The starting design was a 115-residue nanobody modelled against the ribosomal silencing factor RsfS from Actinomycetota. No binding measurements entered this account, and every structure and outcome is a computed prediction.

Target sequence: MPATEHATRLTLAAARAAADKKAEHLAAIDVSERLGLTDVFLLASGSNDRHVHAIVDAVDEAMHGAGVKRRTREGFADAHWVLVDYGDVVVHVLQNEDREFYSLERLWKDCPAVELPADLTQPDGPKEDEGGGREDAAS

Starting nanobody: QLQLVESGGGLVQAGGSMRLSCAASRNITRSVMGWHRQAPGKQRELVAKIIKSLPFYADSVKGRFTISRDNTKNTVYLQMNSLKVEDTAVYYCAADVLREGQTYWGQGTQVTVSS

Predicted structure:
Amino acid sequence: MPATEHATRLTLAAARAAADKKAEHLAAIDVSERLGLTDVFLLASGSNDRHVHAIVDAVDEAMHGAGVKRRTREGFADAHWVLVDYGDVVVHVLQNEDREFYSLERLWKDCPAVELPADLTQPDGPKEDEGGGREDAAS
Amino acid sequence: QLQLVESGGGLVQAGGSMRLSCAASRNITRSVMGWHRQAPGKQRELVAKIIKSLPFYADSVKGRFTISRDNTKNTVYLQMNSLKVEDTAVYYCAADVLREGQTYWGQGTQVTVSS
């Protein structure tokens, strides 16, 4: 069964929050036909530990605002590979080096992509959404 | 160079339970561990994966099977409950060693569910 509309909506909210923090390599994978408890994996990258922390915190705030509680968070302290479980959506935030090294997309290459709006997958992110928050770039 | 050895397979009646174990020859903490199975005449299919502490299951086994891992023993388990004849297959342990970009497979253990 494809990912639900609810899971897709949550994925877009999380992706927007990550993009607002200049997350790199945003990708979403519909894992619902392969994995029974989760519909979507959202993948994002940051350039260093502070950038990864900012992305994770922004995603967590957005999901909280959407009424979804975090079930677990693993790997936040060292910030190389952070996994955050929201139930229908699991978010992976990795440093750029770790993402290439860990090859996470390869494991689900047979699963369909969840289409993200083009403004969320561009290198600079959505410019109109950055109006009041120009300090979100990684150093 | 990672070796995976499955154990615990055998014959079981439908409705019964069985626990498979997979012993890894080295640390699996940074590996995505999983179980696959291959029934006669069919392609190998994913049964379950575990990513860090989060388990994921194929729809055909959801609610009946539980994957778990003990990183201190380098071991992954598959608890199979409410077994059906359709679960008859060779079960393979798999490790995706993410740092290497390499998938390792065990030799497989036969599970036969009789009606």

Residues are numbered sequentially along each chain, without an antibody numbering scheme. The nanobody's CDR2 loop lay across the target's strands and a neighbouring loop. Its I51, K52, L54 and F56 covered a largely hydrophobic surface that included target L35, F41, W81, L83 and V90, while its S53 formed a hydrogen bond with target E74. CDR1 and CDR3 met a helical region bearing target F101, Y102 and L107, and framework residue K62 reached target G36.

Each candidate carried one or two substitutions in the nanobody and was compared with the parent sequence, meaning the best design up to that point.

## Candidate 1: position 49

K to M at position 49 improved predicted binding. The lysine, in CDR2, had made no lasting contact with the target, whereas methionine rested against target W108. A flexible, uncharged side chain probably suited the indole ring better than one whose charged tip favors water. The substitution was carried forward.

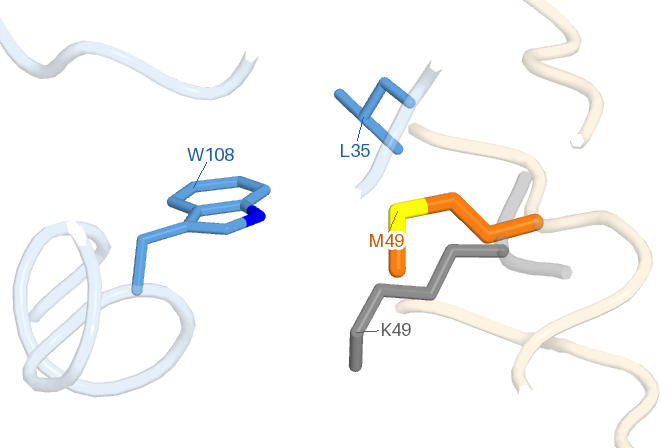
K to M at position 49 near target L35 and W108, with the old side chain gray, the new one orange and target residues blue. Each close-up shows one of several predicted models, with close polar atoms joined by dashes; only those that persist from model to model count as bonds in the text.

## Candidate 2: positions 54 and 99

L to V at position 54, together with R to M at position 99, gave higher predicted affinity. In CDR2, the smaller valine kept leucine's contact with target L83 but exchanged target D85 and V90 for E74. In CDR3, the arginine had no stable partner in the parent sequence, and methionine only grazed target F101. A better fit at 54 was a plausible cause, although the two effects were not separated. Both substitutions were kept.

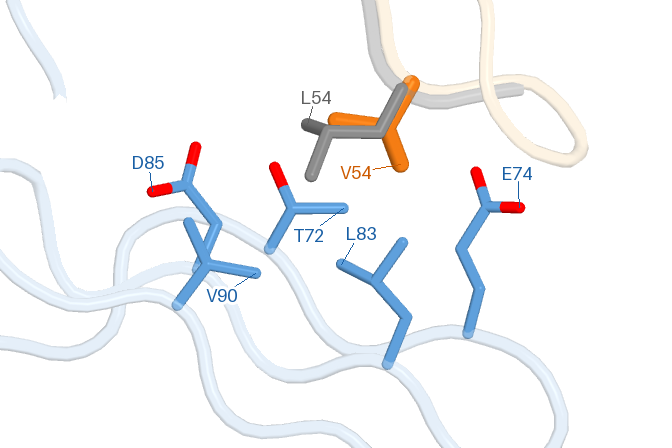
L to V at position 54 among target T72, E74, L83, D85 and V90.

## Candidate 3: positions 52 and 56

With K to R at position 52 and F to P at position 56, predicted binding was greatly reduced. The lysine had lain against target E74, W81 and L83, and the phenylalanine against target L35, F41 and V90. This candidate could not be placed reliably, so its contacts were unknown. Proline, which removes the aromatic ring and constrains the backbone, may have disrupted CDR2. Neither change was retained.

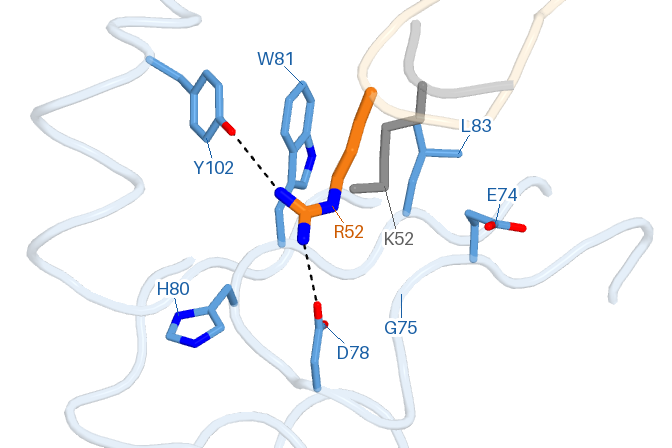
K to R at position 52, with target residues including E74, W81 and L83.

## Candidate 4: positions 54 and 96

Combining V to L at position 54 with D to S at position 96 lowered predicted affinity. The restored leucine touched target L83 and D85 but left E74. In CDR3, serine stayed against target L107 but lacked the aspartate's salt bridge to target R106. That lost charge pair may have contributed, and a new contact between binder L98 and target E100 did not rescue the candidate.

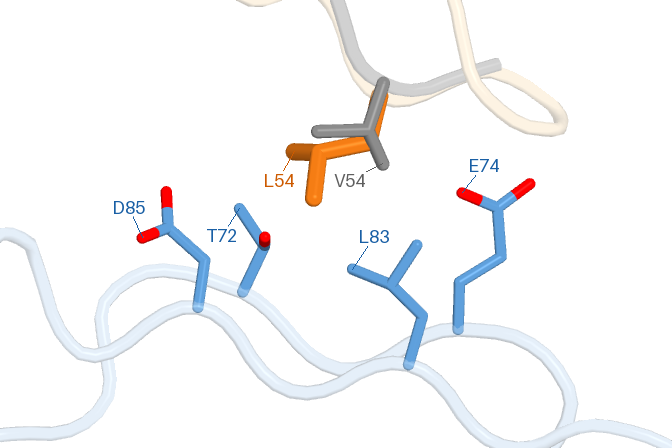
V to L at position 54 beside target T72, E74, L83 and D85.

## Candidate 5: position 56

F to I at position 56 scored far below the parent sequence. Isoleucine still met target L35 and F41 but no longer reached V90. Because this substitution came alone, it suggested that hydrophobicity was not enough here, and that the patch favored the length and flat face of a phenyl ring.

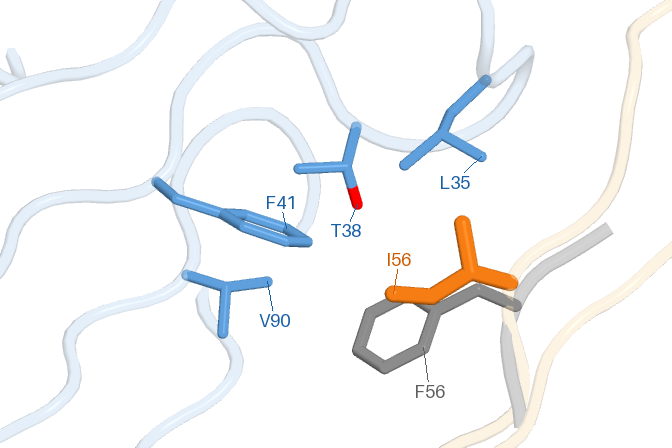
F to I at position 56 with target L35, T38, F41 and V90.

## Candidate 6: positions 54 and 101

Predicted binding was reduced by V to L at position 54 paired with G to E at position 101. Leucine again left target E74, lying on L83, D85 and V90. In CDR3, the glycine backbone had hydrogen-bonded to target R106, while glutamate merely leaned on that arginine without forming a salt bridge. Either change could have been responsible, and both were dropped.

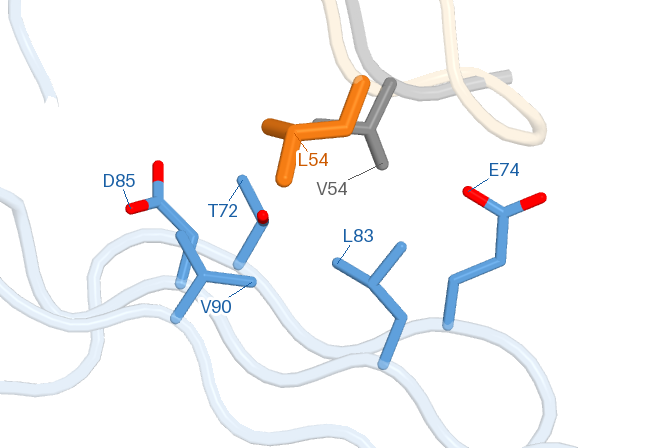
V to L at position 54 amid target T72, E74, L83, D85 and V90.

## Candidate 7: position 52

K to L at position 52 left predicted binding essentially unchanged. Leucine kept contact with target E74 and W81 but lost L83 and the hydrogen bond to the W81 backbone. The backbone of binder S53 also released target E74. In possible compensation, binder V32 reached target W81 and binder M99 reached target D98. A positive charge at 52 thus appeared dispensable, though the parent sequence kept its lysine.

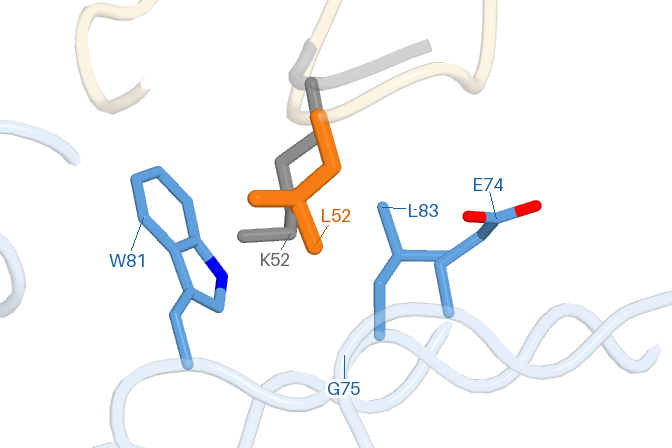
K to L at position 52 against target E74, G75, W81 and L83.

## Candidate 8: positions 49 and 101

M to K at position 49 with G to P at position 101 gave much lower predicted affinity. Methionine had contacted target W108, and the glycine backbone had bonded to target R106, but no dependable arrangement emerged for their replacements. The lysine reversed an earlier gain, and proline may have added strain in CDR3. The candidate was discarded.

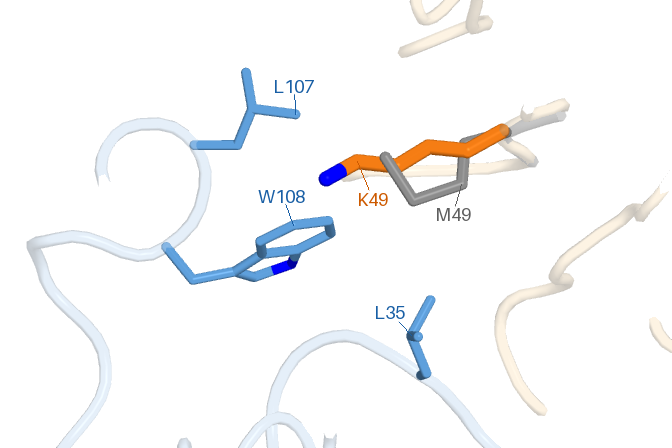
M to K at position 49, overlaid on the parent sequence's pose, near target L35, L107 and W108.

## Candidate 9: positions 49 and 52

The candidate bearing M to W at position 49 and K to M at position 52 scored below the parent sequence. Tryptophan preserved the contact with target W108. Methionine covered target E74, W81 and L83 as lysine had, without the hydrogen bond to the W81 backbone. Since leucine had shed that bond at no net cost, the bulk at 49 was a possible, unproven cause.

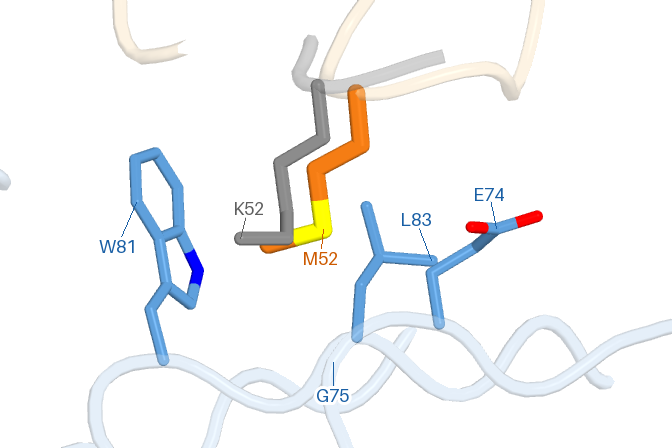
K to M at position 52 beside target E74, G75, W81 and L83.

## Candidate 10: position 52

K to G at position 52 sharply reduced predicted binding. The lysine's contacts with target E74, W81 and L83 vanished, and glycine made no persistent ones of its own. Set beside the tolerated leucine, this implied that the site needed a side chain to cover it. Glycine may also have loosened CDR2.

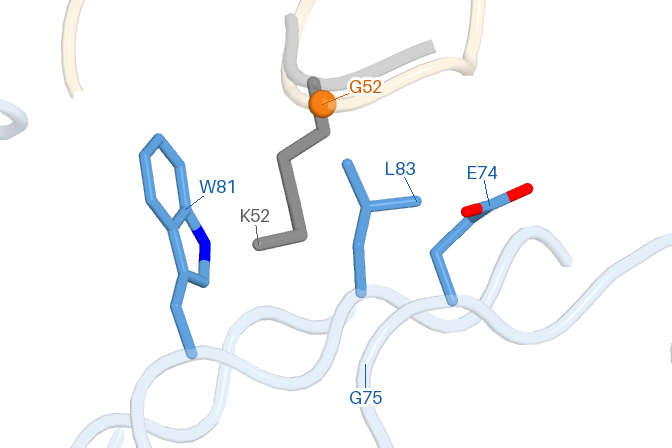
K to G at position 52 with target E74, G75, W81 and L83.

## Candidate 11: positions 98 and 101

Predicted affinity was higher after L to Y at position 98 and G to Q at position 101. The leucine had touched target W81 and L104, with its backbone bonded to target S103. Tyrosine instead lay against the target's aromatic F101 and Y102. Glutamine exchanged the glycine's backbone bond to target R106 for hydrogen bonds to target S103 and the backbone of target E100. Binder M99 also gained a backbone-to-backbone hydrogen bond with target F101.

Ring packing and polar bonds together seemed to seat CDR3 better on the helical region, though neither substitution could be credited alone. Both entered the parent sequence.

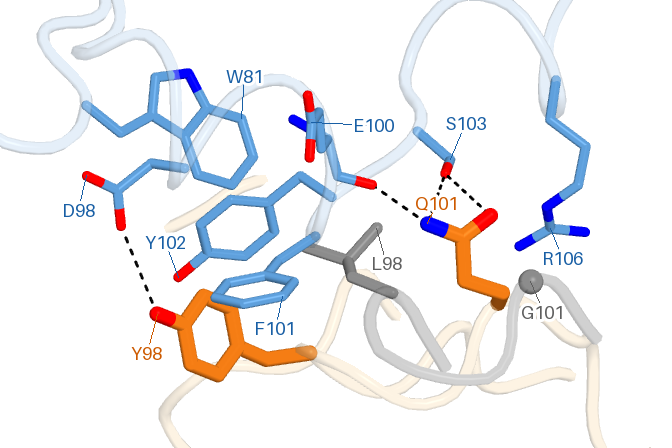
L to Y at position 98 and G to Q at position 101, with target residues including E100, F101, Y102 and S103.

## Candidate 12: positions 52 and 56

K to Y at position 52 plus F to W at position 56 scored far below the new parent sequence. Tyrosine kept the bond to the target W81 backbone, but its packing moved from W81 to G75 and L83. Tryptophan gave up target V90 and hydrogen-bonded to target T38. Although binder R30 gained a salt bridge to target D78, binder I51 lost target F41, and both V54 and the S53 backbone of the binder parted from target E74. The larger rings may have displaced CDR2.

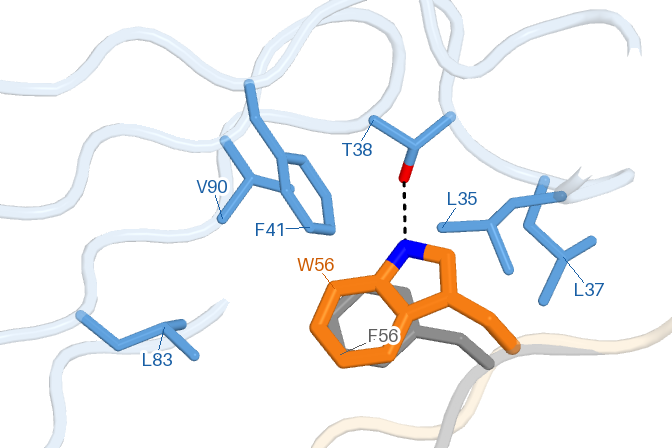
F to W at position 56, with target residues including L35, T38, F41 and V90.

## Candidate 13: position 102

Q to W at position 102 lowered predicted affinity. Both side chains at this CDR3 position only brushed target R106, so the contacts did not explain the loss. The glutamine stayed.

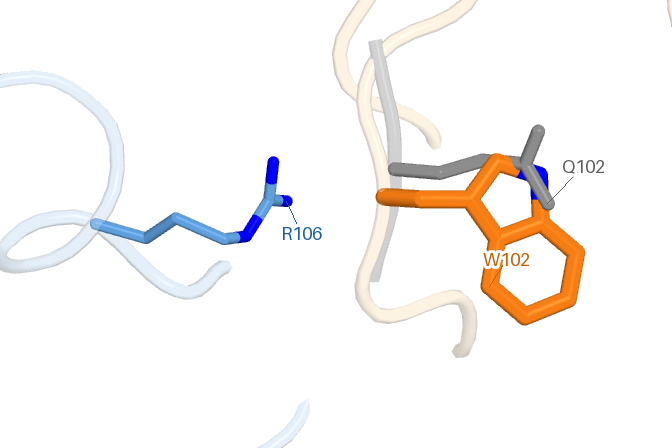
Q to W at position 102 near target R106.

## Candidate 14: positions 56 and 57

F to Y at position 56, made with Y to A at position 57, reduced predicted binding. The new tyrosine kept target L35 and V90 and hydrogen-bonded to D85, but lost F41. Alanine preserved the backbone bond to target G36, which binder K62 now also engaged. The added hydroxyl may have drawn ring 56 out of its hydrophobic seat, although removing the ring at 57 could also have mattered.

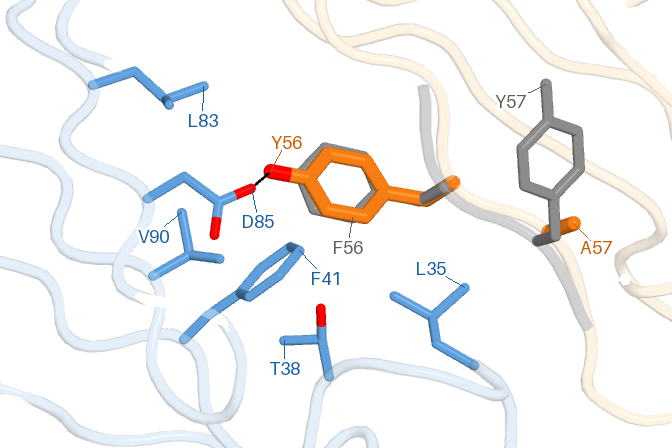
F to Y at position 56 and Y to A at position 57, with target residues including L35, F41, D85 and V90.

## Candidate 15: positions 49 and 98

Predicted affinity was far lower with M to Y at position 49 and Y to H at position 98. Each residue kept its target partners, W108 for the first and F101 and Y102 for the second. Binder Q101 lost its bond to the target E100 backbone, while binder I51 gained target W108 and binder K62 gained target G36. These shifts hardly accounted for so large a drop, though the smaller, more polar histidine may have packed less well.

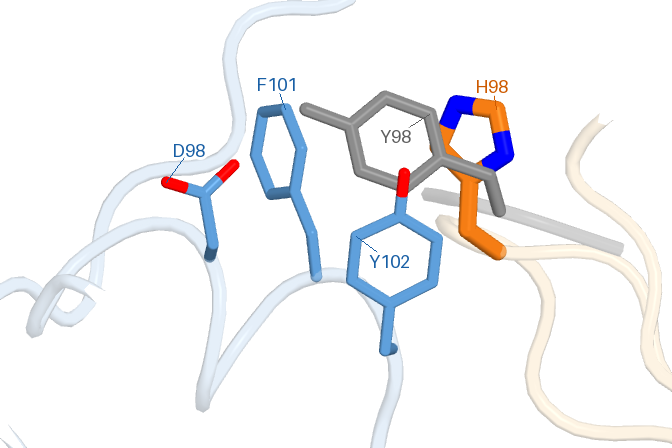
Y to H at position 98 beside target D98, F101 and Y102.

## Candidate 16: position 52

K to F at position 52 scored below the parent sequence. The ring touched target E74, W81 and L83 but could not bond to the W81 backbone, and the binder's S53 backbone let go of target E74. Leucine had tolerated both losses in an earlier parent sequence. Here, however, binder V32 also left target L107 and binder I51 left target F41, suggesting that the rigid ring disturbed the surrounding fit.

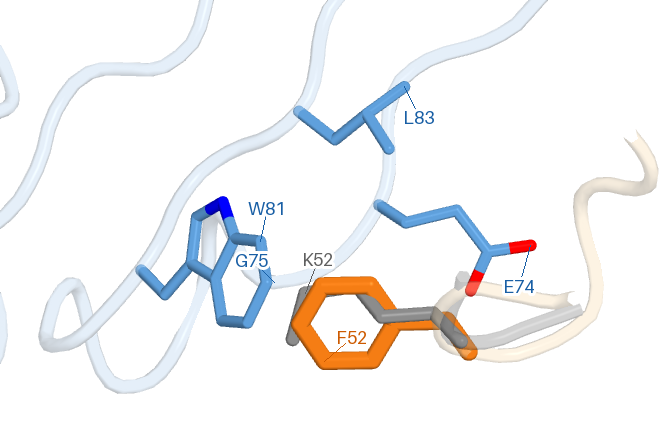
K to F at position 52 against target E74, G75, W81 and L83.

## Candidate 17: positions 98 and 103

Y to W at position 98 with T to E at position 103 greatly reduced predicted binding. Tryptophan sat on target W81 instead of F101 and Y102. Glutamate lost the threonine's hydrogen bond to target R106, despite its complementary charge, and only skimmed target L107. Binder M99 detached from target F101, and binder Q101 lost its bond to target E100, consistent with CDR3 slipping off the helix.

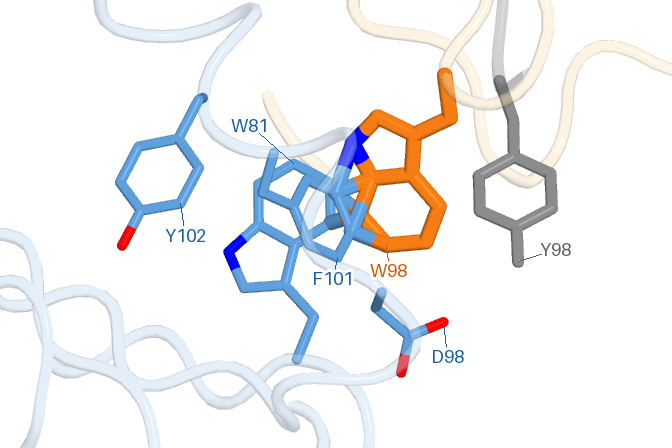
Y to W at position 98 among target W81, D98, F101 and Y102.

## Candidate 18: positions 53 and 54

S to V at position 53 and V to Q at position 54 together scored far below the parent sequence. Valine at 53 kept the backbone bond to target E74 but replaced the serine's side-chain hydrogen bond with simple packing. Glutamine stayed on target L83, left E74 and bonded to T72. Covering a carboxylate while removing its polar partner was a likely cost, though it was not tested alone.

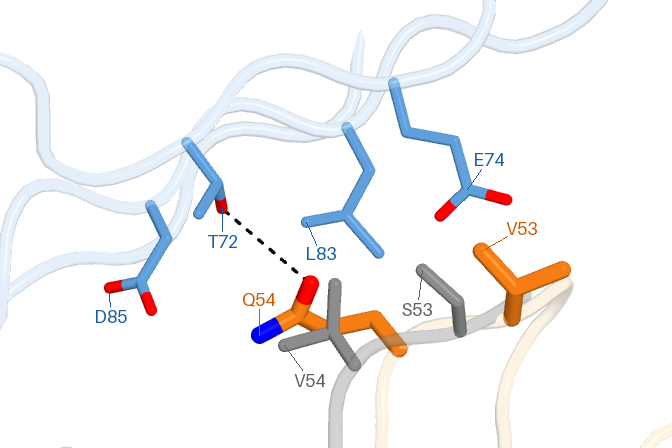
S to V at position 53 and V to Q at position 54 near target T72, E74, L83 and D85.

## The resulting design

Candidate 11 was the best overall and scored far above the starting design. It carried M49, V54, Y98, M99 and Q101 in place of the original residues.

Final nanobody: QLQLVESGGGLVQAGGSMRLSCAASRNITRSVMGWHRQAPGKQRELVAMIIKSVPFYADSVKGRFTISRDNTKNTVYLQMNSLKVEDTAVYYCAADVYMEQQTYWGQGTQVTVSS

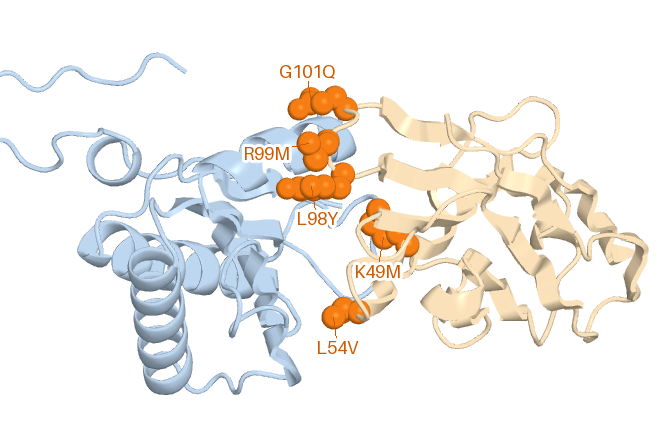
The whole final complex, with the target pale blue, the binder pale orange and side chains that differ from the start as orange spheres.

The predictions favored a binder with CDR2 fitted closely to the target's strands. Phenylalanine at 56 spanned target L35, F41 and V90, methionine at 49 met target W108, and the unvaried binder I51 packed on the strands. Position 52 needed a non-aromatic side chain of some length against target E74 and W81, with lysine and leucine serving about equally. On evidence from paired substitutions, a small hydrogen-bond donor suited 53 and a compact hydrophobic residue suited 54.

In CDR3, the favored arrangement set tyrosine at 98 against target F101 and Y102, with glutamine at 101 and the backbone at 99 supplying hydrogen bonds. Binder D96 and T103 held target R106.

The predictions argued against glycine or phenylalanine at 52, isoleucine at 56 and tryptophan at 102. Less certainly, because the changes came in pairs, they disfavored aromatic rings at 49, other rings at 56 or 98, and proline at 56 or 101. A new hydrogen bond in CDR2 did not bring a predicted gain when existing packing was lost along with it.